Interviewer: The target is a DUF4911 domain-containing protein from Desulfobacterales.

Target sequence: MSTRKSYYRINRNQICFVRFILEAYEGIALMRTINAKKGIIEIMTAPGCENDVDEILHSLSQSIKMIPINGEQYNDE

Starting nanobody, numbered sequentially: QVQLVESGGGLVQAGGSLRLSCAASGSISRILGGGWYRQAPGKQREVVATSAGDDIILYADSVKGRFTISRDNDKNTVDLQMNNLKPEDTADYYCRALIELEDGDPETYWGQGTQVTVSS

Predicted complex (target, then binder):
């Protein structure tokens, strides 16, 4: 079982909102800003928490345009 | 320089209502987001409600339909209206806010907490 890493491009002026929201769930999800100017973020999901985190991301996507992107080049683990 | 002060807690009977208020003071431009957390004795702190930007609002499943979070940038407050309270809502309630500073990037601040006790 491993941490899921997923990557999104969002409007850069909304990074602070996504970070603020996800900090409430730091036990199951963490956000890392990959590129602030391009609005690229990484969301790490704890093993077994994928459904819970997907619900949170779905709720966020109703207000924030979150474009899934391929983040293989950002994965330094 | 920024302080968050919670108020409105207290003792209420099950089925009752309380309104918690979190007032921000200091050198702030506006409140960009707000949230309420709670911690019951012997339990970990959990998120109750979070609001950010113009229309982002999230609630814990246990409070959906009963609690409403709101922000008022004229009063610099983040409020939590709690209706149909249950004994399991008993906890210390903490405010967290994302504050736009007059001279700087937005920062997050915490209040010191207010106690809510719901008796059966």

Designer: All structures and binding changes here are computed predictions, not measurements.

Interviewer: The first variant puts methionine in place of the binder's Gly33, a CDR1 residue that grazes the target's Phe20. What happens?

Designer: Predicted binding is much weaker. Met33 reaches the target's Cys16 and Phe20, but the pose shifts and the binder's Asp55 loses its hydrogen bond to target Ser63. There is probably too little room for methionine.

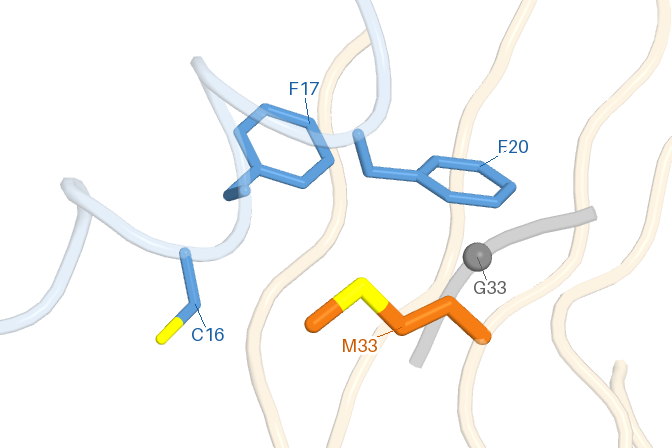
Methionine replacing binder Gly33 near Cys16, Phe17 and Phe20, with the old side chain gray, the new orange and target residues blue. These views use one predicted model apiece and draw its polar contacts as dashes; the text goes by what most predictions agree on, which may be fewer bonds.

Interviewer: And valine in place of Thr108, in CDR3? The threonine brushes the target's Phe20 and Glu23.

Designer: The calculation shows no real preference, so threonine stays. Val108 rests against Phe20, but CDR2 loses contacts with target Ile21 and Ser63, perhaps offsetting that gain.

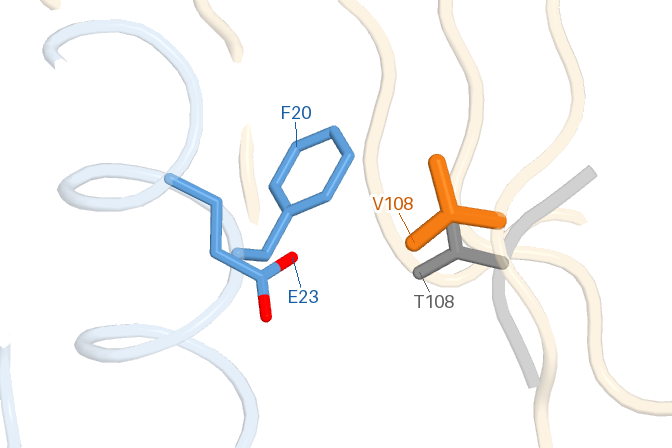
Valine replacing binder Thr108, with target Phe20 and Glu23.

Interviewer: Leu98 in CDR3 lies against the target's Cys16, Phe17 and Phe20. What about isoleucine in its place?

Designer: That is disfavored. Ile98 keeps Cys16 and Phe20 but misses Phe17 here. Branching nearer the backbone may suit this hydrophobic patch less well.

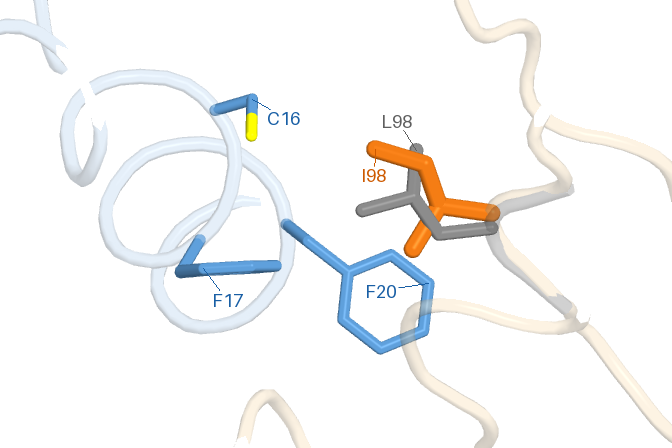
Isoleucine replacing binder Leu98, with target Cys16, Phe17 and Phe20.

Interviewer: Suppose methionine in place of Gly33 comes with tyrosine in place of CDR3's Arg96? The glycine skims target Phe20; the arginine contacts that ring, hydrogen-bonds to its backbone and forms a salt bridge with target Glu23.

Designer: Predicted binding weakens. The nanobody docks differently, with Met33 on the target's Leu30 and Met44, and Tyr96 against its Pro47 and hydrogen-bonded to its Thr3. Crowding and the lost charge could both contribute.

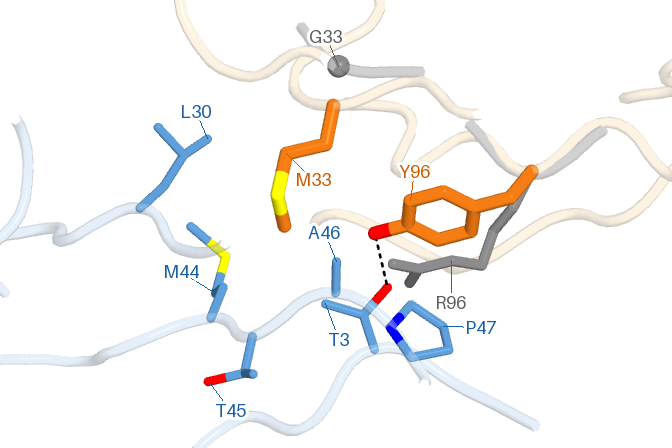
Tyrosine at binder 96 and methionine at 33, with the old binder overlaid on the new pose, near target Thr3, Leu30, Met44, Thr45, Ala46 and Pro47.

Interviewer: How about serine in place of Thr108, with its light touch on the target's Phe20 and Glu23?

Designer: The calculation favors it, making this the incumbent, the design to beat. Ser108 meets Phe20, the binder's Leu32 reaches target Phe17, and Arg96 lies against Glu23 while losing its backbone hydrogen bond. Shedding a methyl group may let the loops settle.

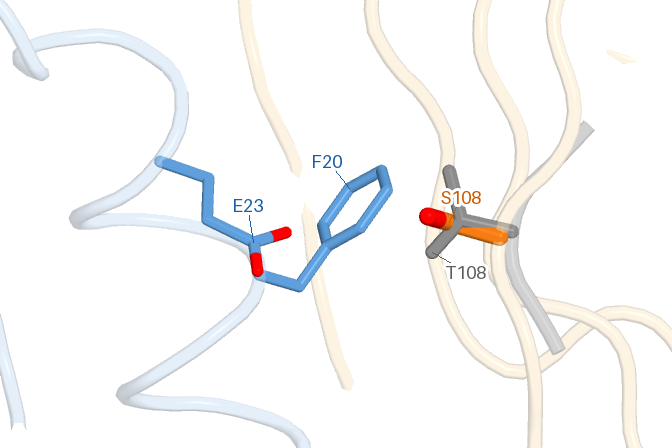
Serine replacing binder Thr108, with target Phe20 and Glu23.

Interviewer: Next come aspartate in place of Gly34 and arginine in place of CDR2's Ser51. Both originals graze target Phe20, and the serine also Ile21.

Designer: The pair gives weaker predicted binding. The contacts stay marginal and don't explain it, though charges near a hydrophobic surface can be costly.

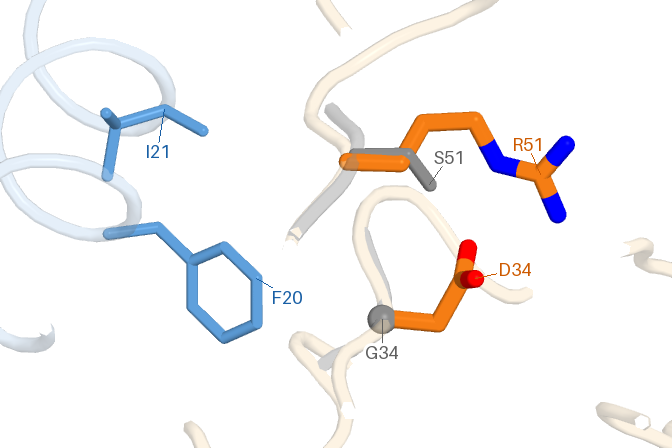
Aspartate at binder 34 and arginine at 51, with target Phe20 and Ile21.

Interviewer: Pro106 in CDR3 has no consistent contact with the target. What does leucine in its place do?

Designer: It is disfavored. Leu106 reaches target Cys16, but the binder's Leu98 loses that contact. Proline's rigidity may also help shape the loop.

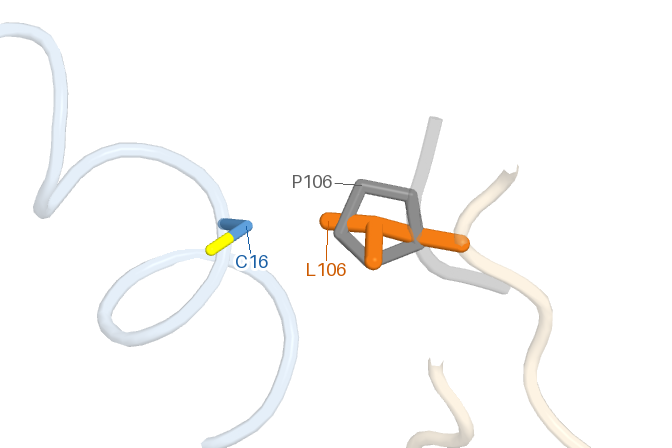
Leucine replacing binder Pro106, with target Cys16.

Interviewer: And lysine in place of Arg96, which now lies against the target's Phe20 and Glu23, forming a salt bridge with the latter?

Designer: Predicted binding is stronger, and lysine joins Ser108 in the incumbent. Lys96 keeps the salt bridge and the Phe20 contact, though Ser108 eases off that ring. A slimmer positive side chain may fit more easily.

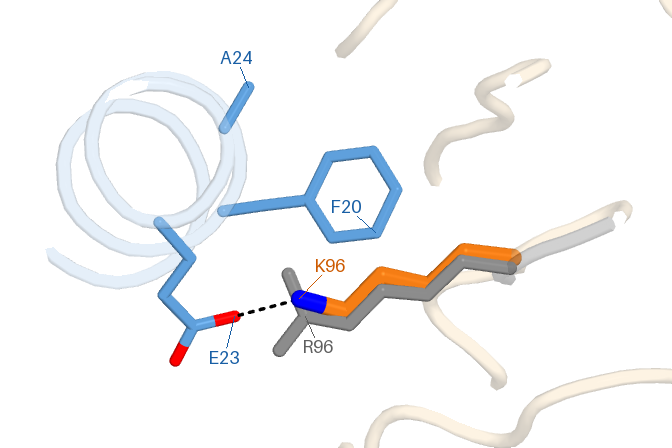
Lysine replacing binder Arg96, with target Phe20, Glu23 and Ala24.

Interviewer: Take lysine in place of Leu32 with alanine in place of Gly33. The originals only skim the target's Phe17 and Phe20, respectively.

Designer: Predicted binding is essentially unchanged, so neither is kept. Lys32 leans on Phe17 and Ala33 on Phe20. A methyl group seems tolerable at 33, at least in this pairing.

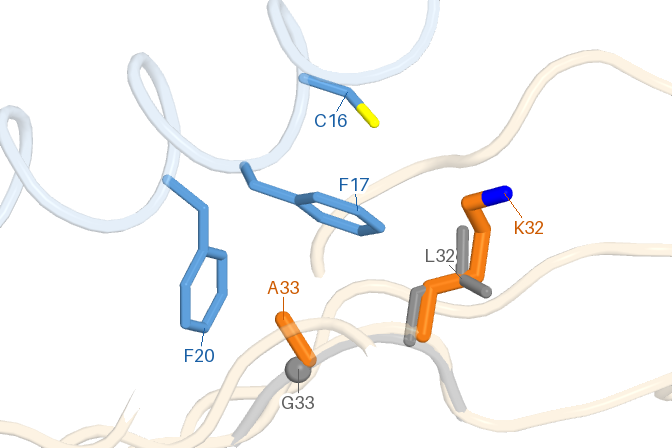
Lysine at binder 32 and alanine at 33, with target Cys16, Phe17 and Phe20.

Interviewer: What about threonine alone in place of Gly33, beside target Phe20?

Designer: The calculation strongly disfavors it and finds no reliable binding arrangement. Without contacts to read, I can only suspect that a branched side chain is too bulky.

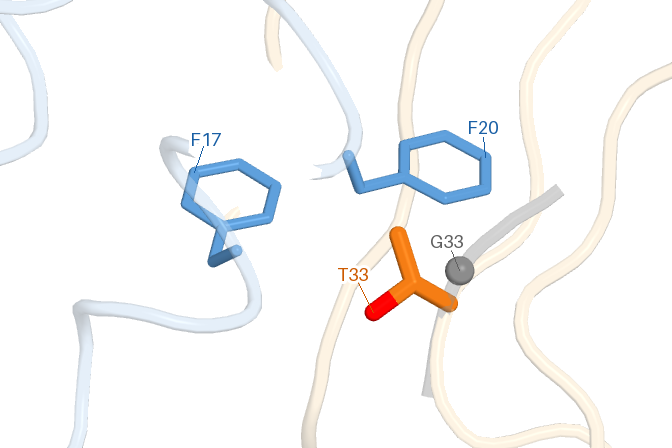
Threonine replacing binder Gly33, with target Phe17 and Phe20.

Interviewer: In CDR2, consider valine in place of Ala52 and lysine in place of Gly53. The alanine contacts the target's Phe17 and Ile21; the glycine grazes Phe17.

Designer: Together they strengthen predicted binding, and both enter the incumbent. Val52 adds Phe20 to alanine's contacts, while Lys53 stretches along the target's Phe17, Ser63 and Ile64. The binder's Ile56 and Leu58 leave Ile21, and Leu58 gains target Tyr25. Fuller hydrophobic coverage probably helps, but neither swap can be credited alone.

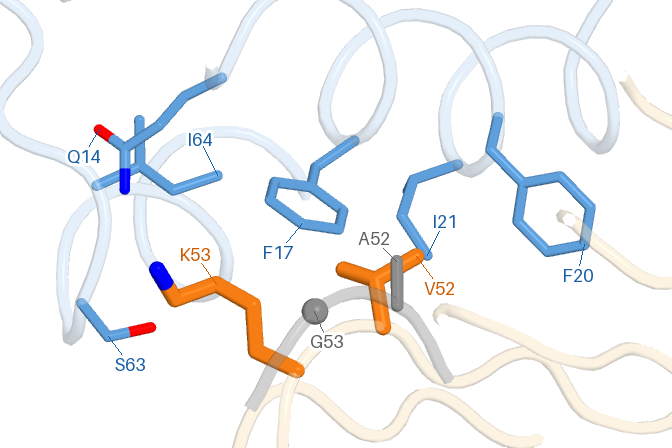
Valine at binder 52 and lysine at 53, with target Gln14, Phe17, Phe20, Ile21, Ser63 and Ile64.

Interviewer: And phenylalanine in place of Leu98, against the target's Cys16, Phe17 and Phe20?

Designer: Binding is predicted to be far weaker. Phe98 touches the same residues, but the binder's Lys53 loses target Ser63 and Pro106 loses a contact with Cys16. The ring may push its neighbors away.

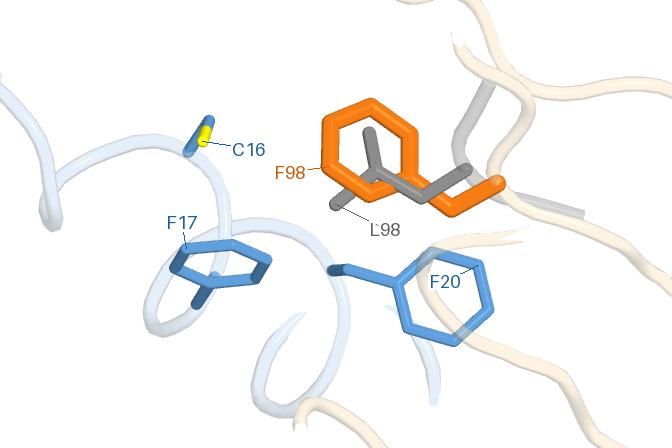
Phenylalanine replacing binder Leu98, with target Cys16, Phe17 and Phe20.

Interviewer: Gly35 in CDR1 hardly meets target Phe20. How does arginine fare in its place?

Designer: It is heavily disfavored. Arg35 hydrogen-bonds to Phe20's backbone and contacts that residue and Ala24. However, the binder's framework residues Tyr37 and Val47 lose target Ala24 and Tyr25, respectively, suggesting that arginine wedges the surfaces apart.

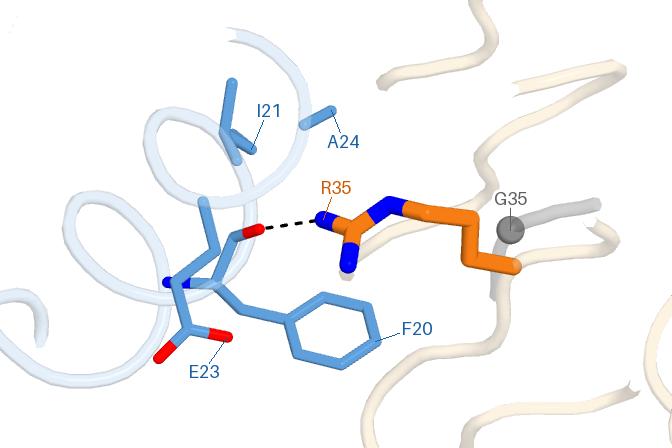
Arginine replacing binder Gly35, with target Phe20, Ile21, Glu23 and Ala24.

Interviewer: What of leucine in place of Gly33, at the edge of target Phe20?

Designer: Predicted binding falls sharply. Leu33 contacts the target's Phe17 and Phe20, but Val52 loses both and Lys53 loses Phe17. Leucine seems to compete with CDR2 for space.

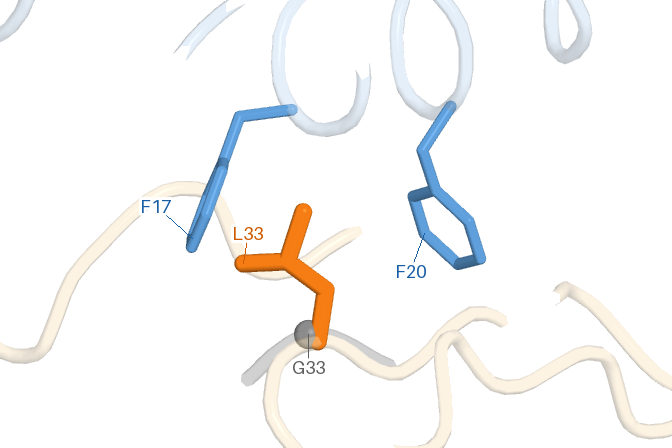
Leucine replacing binder Gly33, with target Phe17 and Phe20.

Interviewer: Now isoleucine in place of Leu98, with methionine in place of Ser108. The leucine covers the target's Cys16, Phe17 and Phe20; the serine brushes Phe20 and Glu23.

Designer: The calculation is strongly against this variant. Ile98 retains leucine's partners this time, and Met108 reaches the target's Arg19 and Phe20, so the contacts explain little. Isoleucine was already disfavored alone, and methionine's share is uncertain.

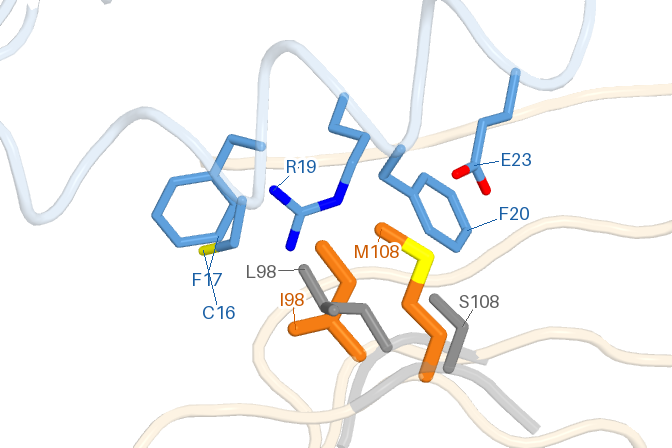
Isoleucine at binder 98 and methionine at 108, with target Cys16, Phe17, Arg19, Phe20 and Glu23.

Interviewer: How about aspartate in place of Gly35 and threonine in place of Ile56? The glycine skims target Phe20, while the isoleucine rests on the target's Leu60 and Ile64.

Designer: Predicted binding is much weaker. Asp35 presses against Phe20, and Thr56 trades its hydrophobic contacts for a hydrogen bond to target Ser63, which Asp55 loses. Either a charge beside the ring or the lost packing could be responsible.

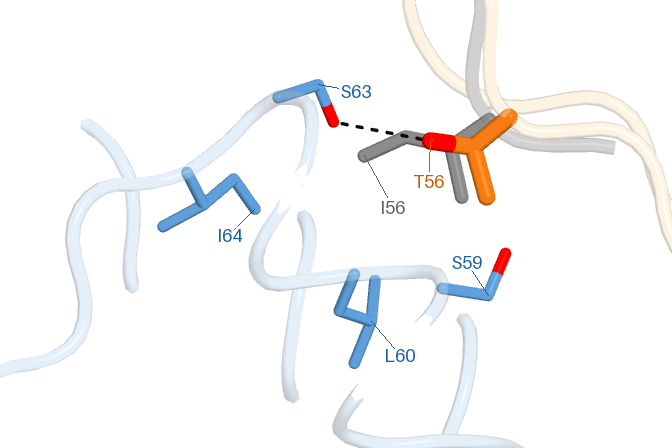
Threonine replacing binder Ile56, with target Ser59, Leu60, Ser63 and Ile64.

Interviewer: And methionine in place of Leu32 with tyrosine in place of Gly33? The leucine now contacts target Phe17, and the glycine grazes Phe20.

Designer: They are strongly disfavored, and no dependable pose emerges. Tyrosine's bulk fits the pattern at 33, though its effect isn't isolated.

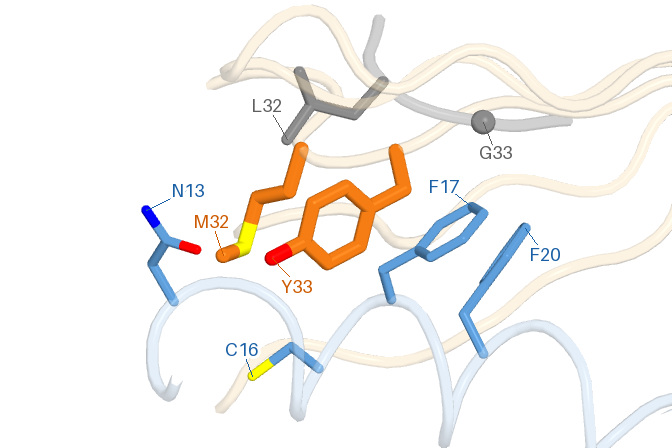
Methionine at binder 32 and tyrosine at 33, with target Asn13, Cys16, Phe17 and Phe20.

Interviewer: What about proline in place of Leu98, over the target's Cys16, Phe17 and Phe20?

Designer: Predicted binding is weaker. Pro98 holds only Phe20, and the binder's Leu32 loses Phe17. Proline probably lacks the reach to cover the patch.

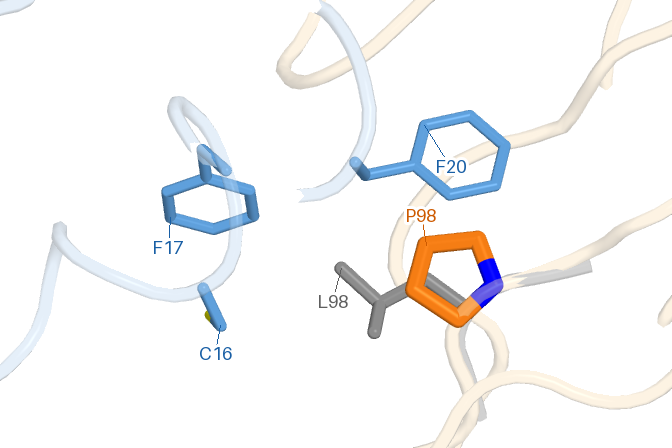
Proline replacing binder Leu98, with target Cys16, Phe17 and Phe20.

Interviewer: Which design comes out best overall?

Designer: The incumbent carrying Val52, Lys53, Lys96 and Ser108. Its predicted binding is far stronger than the starting nanobody's, and its interface is modelled with confidence.

Final sequence: QVQLVESGGGLVQAGGSLRLSCAASGSISRILGGGWYRQAPGKQREVVATSVKDDIILYADSVKGRFTISRDNDKNTVDLQMNNLKPEDTADYYCKALIELEDGDPESYWGQGTQVTVSS

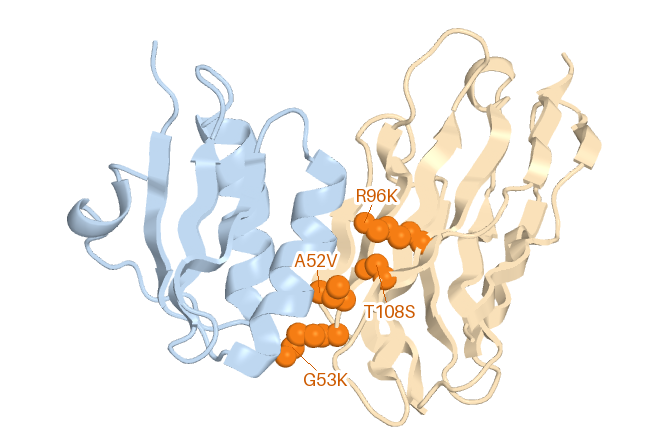
The final complex, with the target pale blue, the binder pale orange and side chains that differ from the start as orange spheres.

Interviewer: So what does this target want from a binder?

Designer: The predictions favor close-fitting aliphatic cover for its helical patch of Cys16, Phe17, Phe20 and Ile21. On the binder, that means leucine at 98 and valine at 52, the latter paired with Lys53 reaching toward target Ile64. They also favor lysine at 96 opposite target Glu23, a small serine at 108 and proline at 106.

Around that core, the binder's Tyr37, Val47, Ile56 and Leu58 offer hydrophobic surfaces to the target's Ala24, Tyr25, Leu60 and Ile64, while Asp55 hydrogen-bonds to target Ser63.

The calculations argue against anything larger than alanine at binder position 33, charged replacements for Gly35, and reshaping Leu98. Near the target's Phe20, an added contact often comes at the expense of existing ones.